# Mutating a minibinder against a Hydrocarboniphaga DNA transformation protein

The starting design was a helical minibinder of 73 residues, modelled against a DNA transformation protein from Hydrocarboniphaga, or possibly one domain of it.

Target sequence: MSTPESGALVARFRELLAADLGPIDTRRAYGAHGLYRAGLMIGLVQDGVLYLKADEQSRASFAEAGLEAFQYGSSPQRRVRLSYFKAPPRLLDDRDEATVWAQRACEAALRTRPANRRI

Starting binder sequence: SWPEIVRLLREKGYSEEEIAQILAEQILKYGLEGDLQILKEAIDDPEEFYRVSNRLFDLMIAKYPDKGSKDNQ

The two are predicted to dock like this:
């Protein structure tokens, strides 16, 4: 379920980062807001929390900051960890830092993108 | 069966990310996307489950967005 805090966070993310990343598309589904750049999902917002895409190469940056992975599921024992991690607290209060982390997310999304293949 | 499908795709040269995408698309096609925990029991390999789960989640968000709010100009 989307909350007013989530909508505000999405708007702030788009406003803050569009100059450096270009247009950021958003899609609301399943109680979350997906954040997209150039057709790639680079993050999400759920319940007032911003998460950024990571991969094996970039995961260390989140781990060094003690930032937890996004978990999807109905119960603690049945949750599935995904490759999105909490953004540093108050990230969107510092545009330079937000740009560094958002660019890192874009790179991770690109590295894990499935290749175009004909079947 | 799941293991047989994965084996055939590997024999045809698909990468692990491509296999995860294909499997996630099949899960979504058959309406199983709400049961990620159940899928964990069907997929033996934890790394494969992780890749499939991530692909499925991304597809769910992309394929079934709420209508309206993005449609402005």
């Amino acid at each position: 379920m989307s909350t007013p805090e989530s909508g505000a966070l999405v708007a702030r993310f788009r406003e803050l980062l569009a100059a450096d990343l270009g247009p950021i598309d958003t899609r609301r589904a399943y109680g979350a807001h997906g954040l997209y750049r150039a057709g790639l999902m680079i993050g999400l917002v759920q319940d007032g929390v911003l998460y950024l895409k990571a991969d094996e190469q970039s995961r260390a940056s989140f781990a060094e900051a003690g930032l937890e992975a996004f978990q999807y599921g109905s119960s603690p024992q049945r949750r599935v960890r995904l490759s999105y991690f909490k953004a540093p607290p108050r990230l969107l209060d510092d545009r330079d830092e937000a740009t560094v982390w958002a660019q890192r997310a874009c790179e991770a999304a690109l590295r894990t993108r499935p290749a175009n293949r004909r079947i | 069966s799941w293991p047989e499908i994965v084996r055939l795709l590997r024999e045809k040269g698909y990468s692990e990310e491509e296999i995860a995408q294909i499997l996630a698309e099949q899960i979504l096609k058959y309406g199983l996307e709400g049961d990620l925990q159940i899928l964990k029991e069907a997929i033996d390999d934890p790394e494969e489950f992780y890749r499939v789960s991530n692909r499925l989640f991304d597809l769910m968000i992309a394929k079934y967005p709420d209508k309206g709010s993005k449609d402005n100009q």

The binder sat mainly on its fourth helix. There Phe57 lay among the target's Leu44, Phe70, Tyr72, Leu82 and Tyr84, flanked by hydrogen bonds from Asn54 to target Ser83 and from Asp58 to target Tyr84. Binder Met60 and Ile61 extended the contact toward target Tyr30, while the following loop reached target Arg27 and Arg28. The second and third helices added contacts at the edges.

Every structure and every effect on binding described here was computed by structure prediction, and none was measured. Each trial made one mutation in the running best, which at first was the starting design.

## Trial 1: Asn54 to Pro

Binder Asn54, in the fourth helix, rested against target Leu82 and Ser83 and hydrogen-bonded to both the backbone and side chain of Ser83. With proline in its place, the binder was predicted to bind the target far more loosely.

No reliable binding arrangement emerged, and the mutation was dropped. Proline cannot make those hydrogen bonds and also lacks the backbone NH that a helix needs, so either loss could have been responsible.

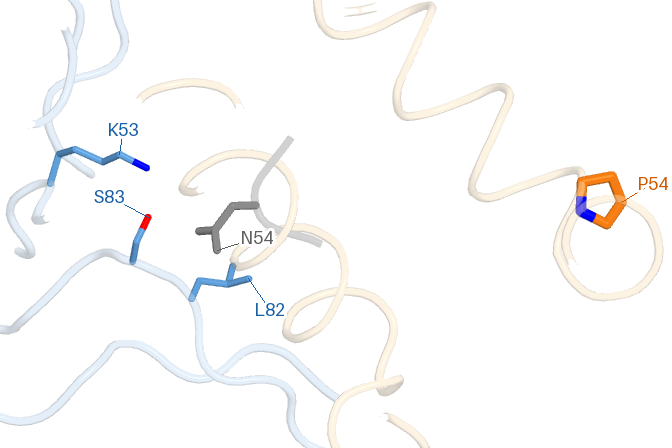
Asn54 to Pro, overlaid on the earlier pose near target Lys53, Leu82 and Ser83, with the old side chain gray, the new one orange and target residues blue. In every panel, a dashed line is a polar contact in that particular model; the text counts only contacts that most of the models share.

## Trial 2: Phe57 to Leu

Binder Phe57 projected from the fourth helix into the cluster of target Leu44, Phe70, Tyr72, Leu82 and Tyr84. Predicted binding after its mutation to leucine was much worse than that of the running best.

The variant could not be placed on the target with confidence, so phenylalanine stayed. Leucine is also hydrophobic, but it probably lacked the size and flat face needed to fill this aromatic-lined site.

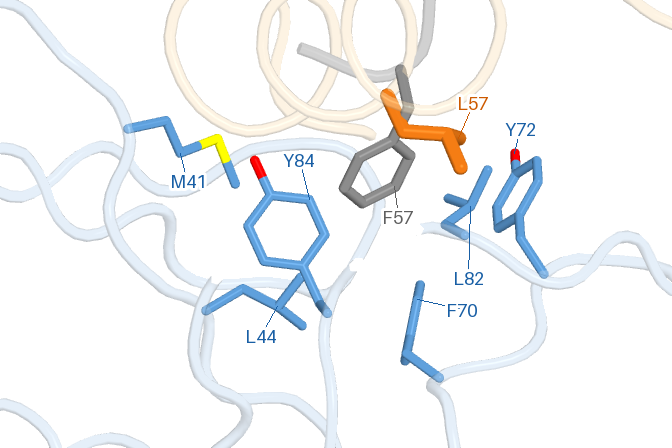
Phe57 to Leu, overlaid on the earlier pose among target Met41, Leu44, Phe70, Tyr72, Leu82 and Tyr84.

## Trial 3: Glu41 to Met

Binder Glu41, in the third helix, had no consistent contact with the target. Once methionine was introduced, the modelled interaction weakened sharply.

The prediction settled on no dependable pose, and the mutation was discarded. The contacts did not explain this result.

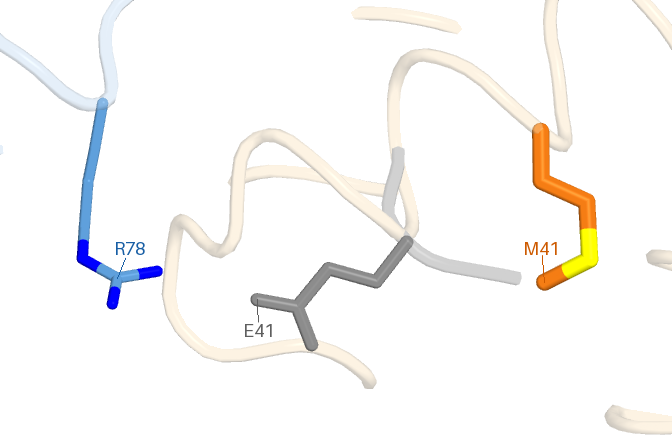
Glu41 to Met, overlaid on the earlier pose with target Arg78.

## Trial 4: Gln37 to Ala

Binder Gln37, also in the third helix, only grazed the target stretch from Gln77 to Val80. Alanine at this position appeared favorable to predicted binding, and the variant became the running best.

Ala37 packed against target Arg78, and the pose shifted. Binder Glu33 gained contact with target Tyr30 and a backbone hydrogen bond to Tyr72, while binder Gly34 bonded backbone to backbone with target Ser74. Binder Gln21 lost target Pro114, and binder Tyr64 lost its packing on Tyr30. Shortening a flexible side chain that contributed little may have let the binder settle into a better fit.

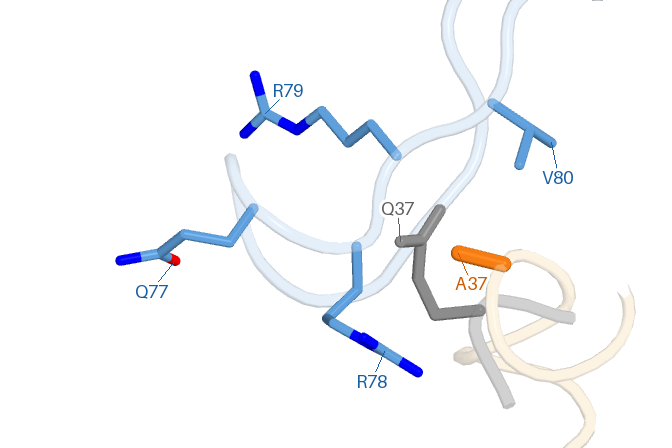
Gln37 to Ala beside target Gln77, Arg78, Arg79 and Val80.

## Trial 5: Leu28 to Pro

In the new running best, Leu28 of the binder's second helix lay against target Tyr30. Bearing proline there, the binder was expected to bind far less strongly.

No credible complex was obtained, and leucine was retained. Proline probably disturbed the helix, beyond any cost of removing the leucine contact.

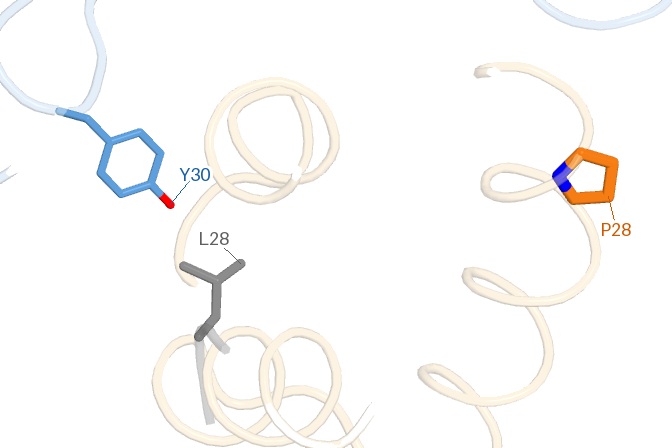
Leu28 to Pro, overlaid on the earlier pose next to target Tyr30.

## Trial 6: Ala62 to Glu

Binder Ala62, late in the fourth helix, made a backbone hydrogen bond to target Arg27. The computed effect of glutamate was favorable for binding, and it joined Ala37 in the running best.

Glu62 kept the same hydrogen bond and showed no new contact, so the contacts alone did not account for the gain. A negative charge may simply have suited a target surface rich in arginine.

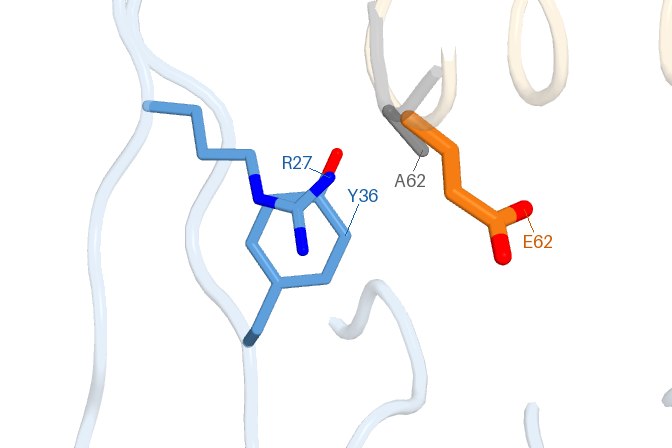
Ala62 to Glu near target Arg27 and Tyr36.

## Trial 7: Asp58 to Glu

Binder Asp58, in the fourth helix, formed a salt bridge with target Lys53 and a hydrogen bond to target Tyr84. With the longer glutamate, the binder was predicted to bind about as tightly as before.

Glu58 preserved both interactions and also packed on Tyr84. Binder Leu36 and Tyr50 picked up contacts with target Leu82 and Arg59, respectively, while binder Leu28, Glu33 and Gly34 gave some up. The site seemed to accept a carboxylate at either length. With no clear gain, Asp58 remained.

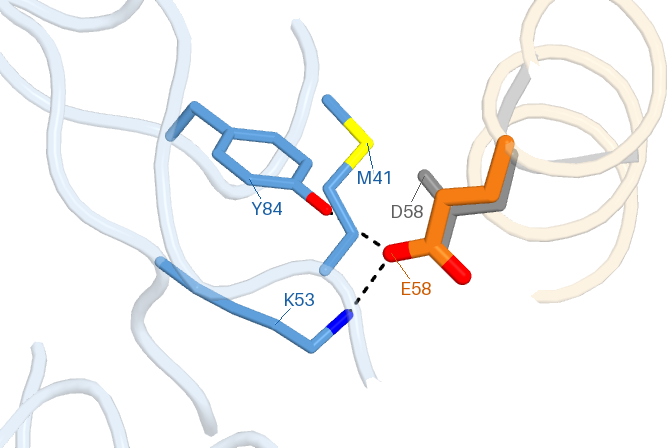
Asp58 to Glu with target Met41, Lys53 and Tyr84.

## Trial 8: Asn54 to Ser

Binder Asn54 still packed on target Leu82 and Ser83 and hydrogen-bonded to the Ser83 backbone. Modelled binding after mutation to serine fell far below that of the running best, and the variant was set aside.

Ser54 kept the hydrogen bond but lost the packing. New contacts elsewhere, including a salt bridge from binder Glu47 to target Arg59, came with the loss of backbone bonds at binder Glu33 and Gly34. Together with the proline result, this suggested that asparagine supplied a useful combination of shape and hydrogen bonding.

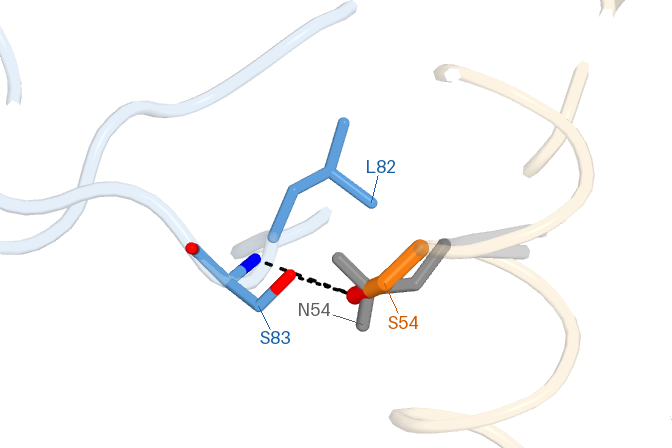
Asn54 to Ser against target Leu82 and Ser83.

## Trial 9: Ser53 to Tyr

Binder Ser53, in the fourth helix, just brushed target Leu82. Once tyrosine was introduced, the predicted interaction became much weaker.

The variant found no convincing pose and was not kept. A turn away from binder Phe57, this position probably had too little room for an aromatic ring.

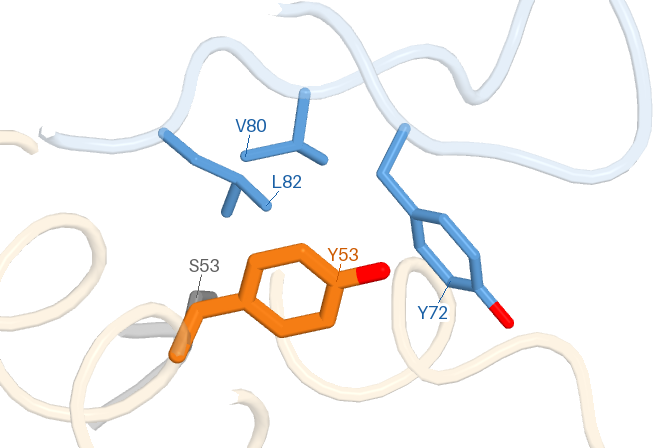
Ser53 to Tyr near target Tyr72, Val80 and Leu82.

## Trial 10: Met60 to Trp

Binder Met60, in the fourth helix, packed against target Tyr30 and Tyr72. Tryptophan here appeared strongly unfavorable to computed binding, so methionine stayed.

Trp60 touched the same tyrosines, and binder Leu36 gained target Leu82, but binder Tyr64 lost its backbone hydrogen bond to Tyr30. The rigid indole may have fitted less well than flexible methionine, although these contact changes only partly explained so large a drop.

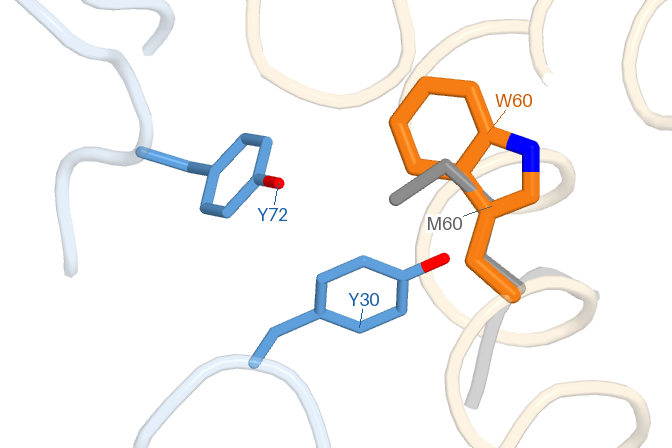
Met60 to Trp with target Tyr30 and Tyr72.

## Trial 11: Ile61 to Leu

Binder Ile61, next along the helix, rested on target Ala29 and Met41. Bearing leucine instead, the binder was predicted to bind less strongly, and the mutation was rejected.

Leu61 had the same partners, so the contacts gave no explanation. The two isomers branch at different carbons, and isoleucine may have matched the surface more closely.

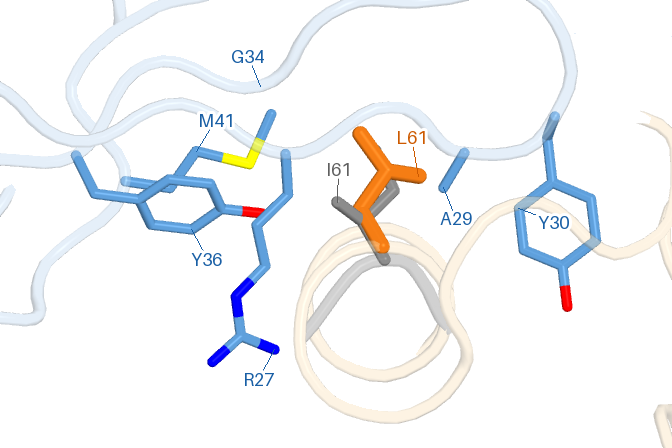
Ile61 to Leu among target Arg27, Ala29, Tyr30, Gly34, Tyr36 and Met41.

## Trial 12: Gly68 to Tyr

Binder Gly68 lay in the loop after the fourth helix, without lasting contact with the target. The modelled effect of tyrosine was highly unfavorable for binding.

The binder's placement became uncertain, and glycine was kept. No lost contact accounted for this, though the loop may have needed glycine's small size or backbone freedom.

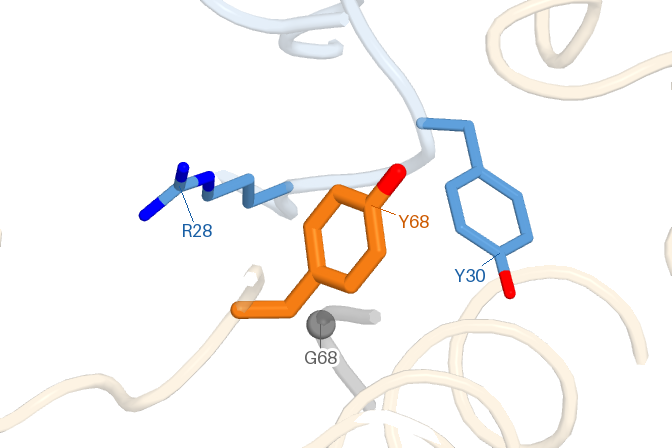
Gly68 to Tyr near target Arg28 and Tyr30.

## Trial 13: Asp66 to Phe

In the same loop, binder Asp66 bonded backbone to backbone with target Arg28, packed on Arg28 and Ala29, and hydrogen-bonded to the Tyr30 backbone. With phenylalanine there, the binder was expected to bind more loosely, so aspartate remained.

Phe66 retained only the backbone bond to Arg28, and binder Tyr64 also lost its bond to Tyr30. A nonpolar ring cannot replace a carboxylate as a partner for a backbone NH, which probably explained part of the loss.

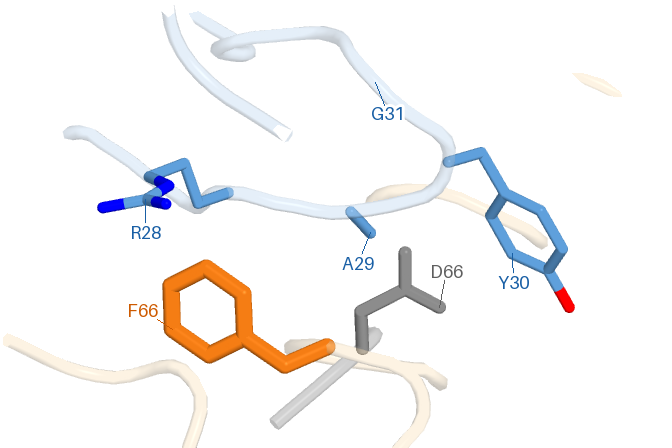
Asp66 to Phe alongside target Arg28, Ala29, Tyr30 and Gly31.

## Trial 14: Gly34 to Ser

Binder Gly34, in the loop before the third helix, shared a backbone hydrogen bond with target Ser74. Predicted binding after mutation to serine was worse than that of the running best, and the change was not adopted.

Ser34 made no stable contact, and binder Glu33 and Leu28 lost theirs too, although binder Gln21, Ile61 and Tyr64 gained packing. Glycine may have allowed a loop conformation that serine could not easily take.

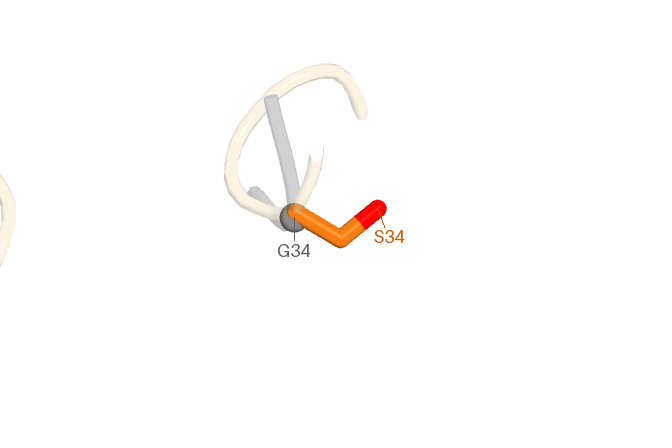
Gly34 to Ser, with the old binder overlaid on the new pose and no target residue near enough to draw.

## Trial 15: Leu28 to Pro

Binder Leu28 still lay against target Tyr30, now in a design that also carried Glu62. Once proline was introduced into this background, the computed interaction weakened greatly.

As in trial 5, no trustworthy pose resulted and leucine stayed. The repeat was consistent with damage to the second helix.

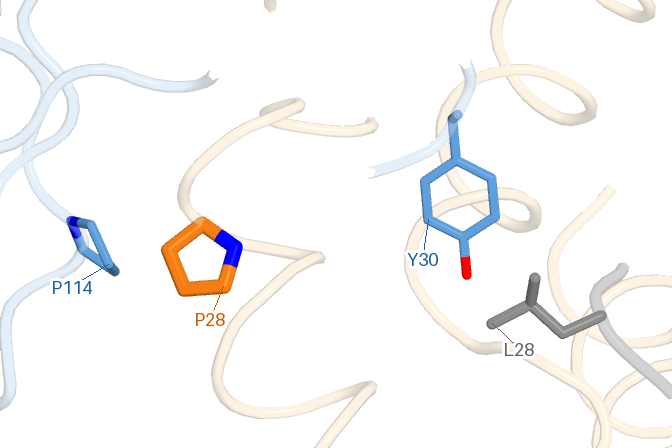
Leu28 to Pro, overlaid on the earlier pose with target Tyr30 and Pro114.

## Trial 16: Ser53 to Ala

Binder Ser53 remained in glancing contact with target Leu82. Alanine in its place appeared favorable to predicted binding, and the variant became the running best.

Ala53 lightly touched target Val80 and Leu82. Binder Leu36 gained Leu82, Ile61 gained target Tyr30 and Tyr64 gained target Ala29, while binder Leu28 and Glu33 left Tyr30 and the bond from Gly34 to target Ser74 disappeared. Alanine is small, nonpolar and favors helices, so it plausibly suited a tight hydrophobic site where tyrosine had fared poorly.

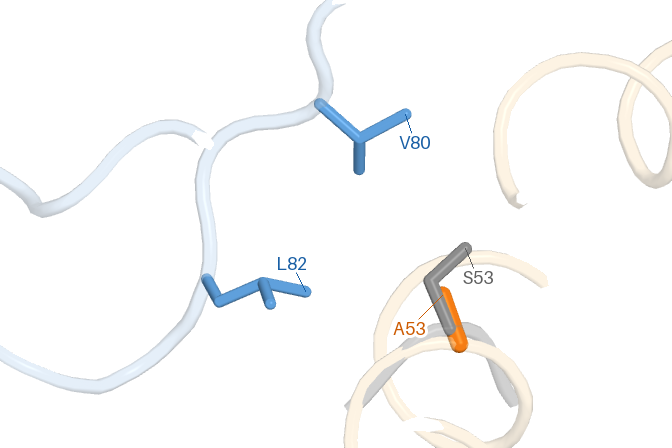
Ser53 to Ala beside target Val80 and Leu82.

## The resulting design

The best design overall carried Gln37 to Ala, Ser53 to Ala and Ala62 to Glu, and was predicted with a confident interface to bind far better than the starting design.

Final binder sequence: SWPEIVRLLREKGYSEEEIAQILAEQILKYGLEGDLAILKEAIDDPEEFYRVANRLFDLMIEKYPDKGSKDNQ

In this model, binder Asp35 formed a salt bridge with target Arg78, and binder Glu62 formed one with target Arg117 that had not appeared when the glutamate was introduced. Binder Asp66 no longer featured among the contacts.

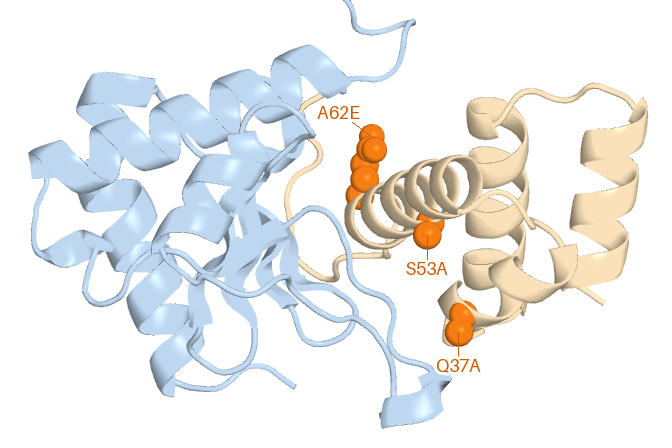
The whole final complex, with the target pale blue, the binder pale orange and side chains that differ from the start as orange spheres.

## What this target wants from a binder

The predictions favored an interface carried by the binder's fourth helix. They preferred an aromatic Phe57 in the site lined by target Leu44, Phe70, Tyr72, Leu82 and Tyr84, with Asn54 both packing and hydrogen-bonding at target Ser83. Flexible Met60 suited the target's Tyr30 and Tyr72, and beta-branched Ile61 suited its Ala29 and Met41. Either acidic residue served at binder position 58, near target Tyr84.

Around this core, the predictions favored alanine at binder positions 37 and 53, glutamate at 62 and aspartate over phenylalanine at 66. They disfavored proline in the helices at binder positions 28 and 54, smaller side chains at 54 and 57, bulky rings at 53 and 60, and the tested replacements of Gly34, Glu41 and Gly68. As Glu41 and Gly68 showed, a binder residue without steady target contact was not necessarily free to change.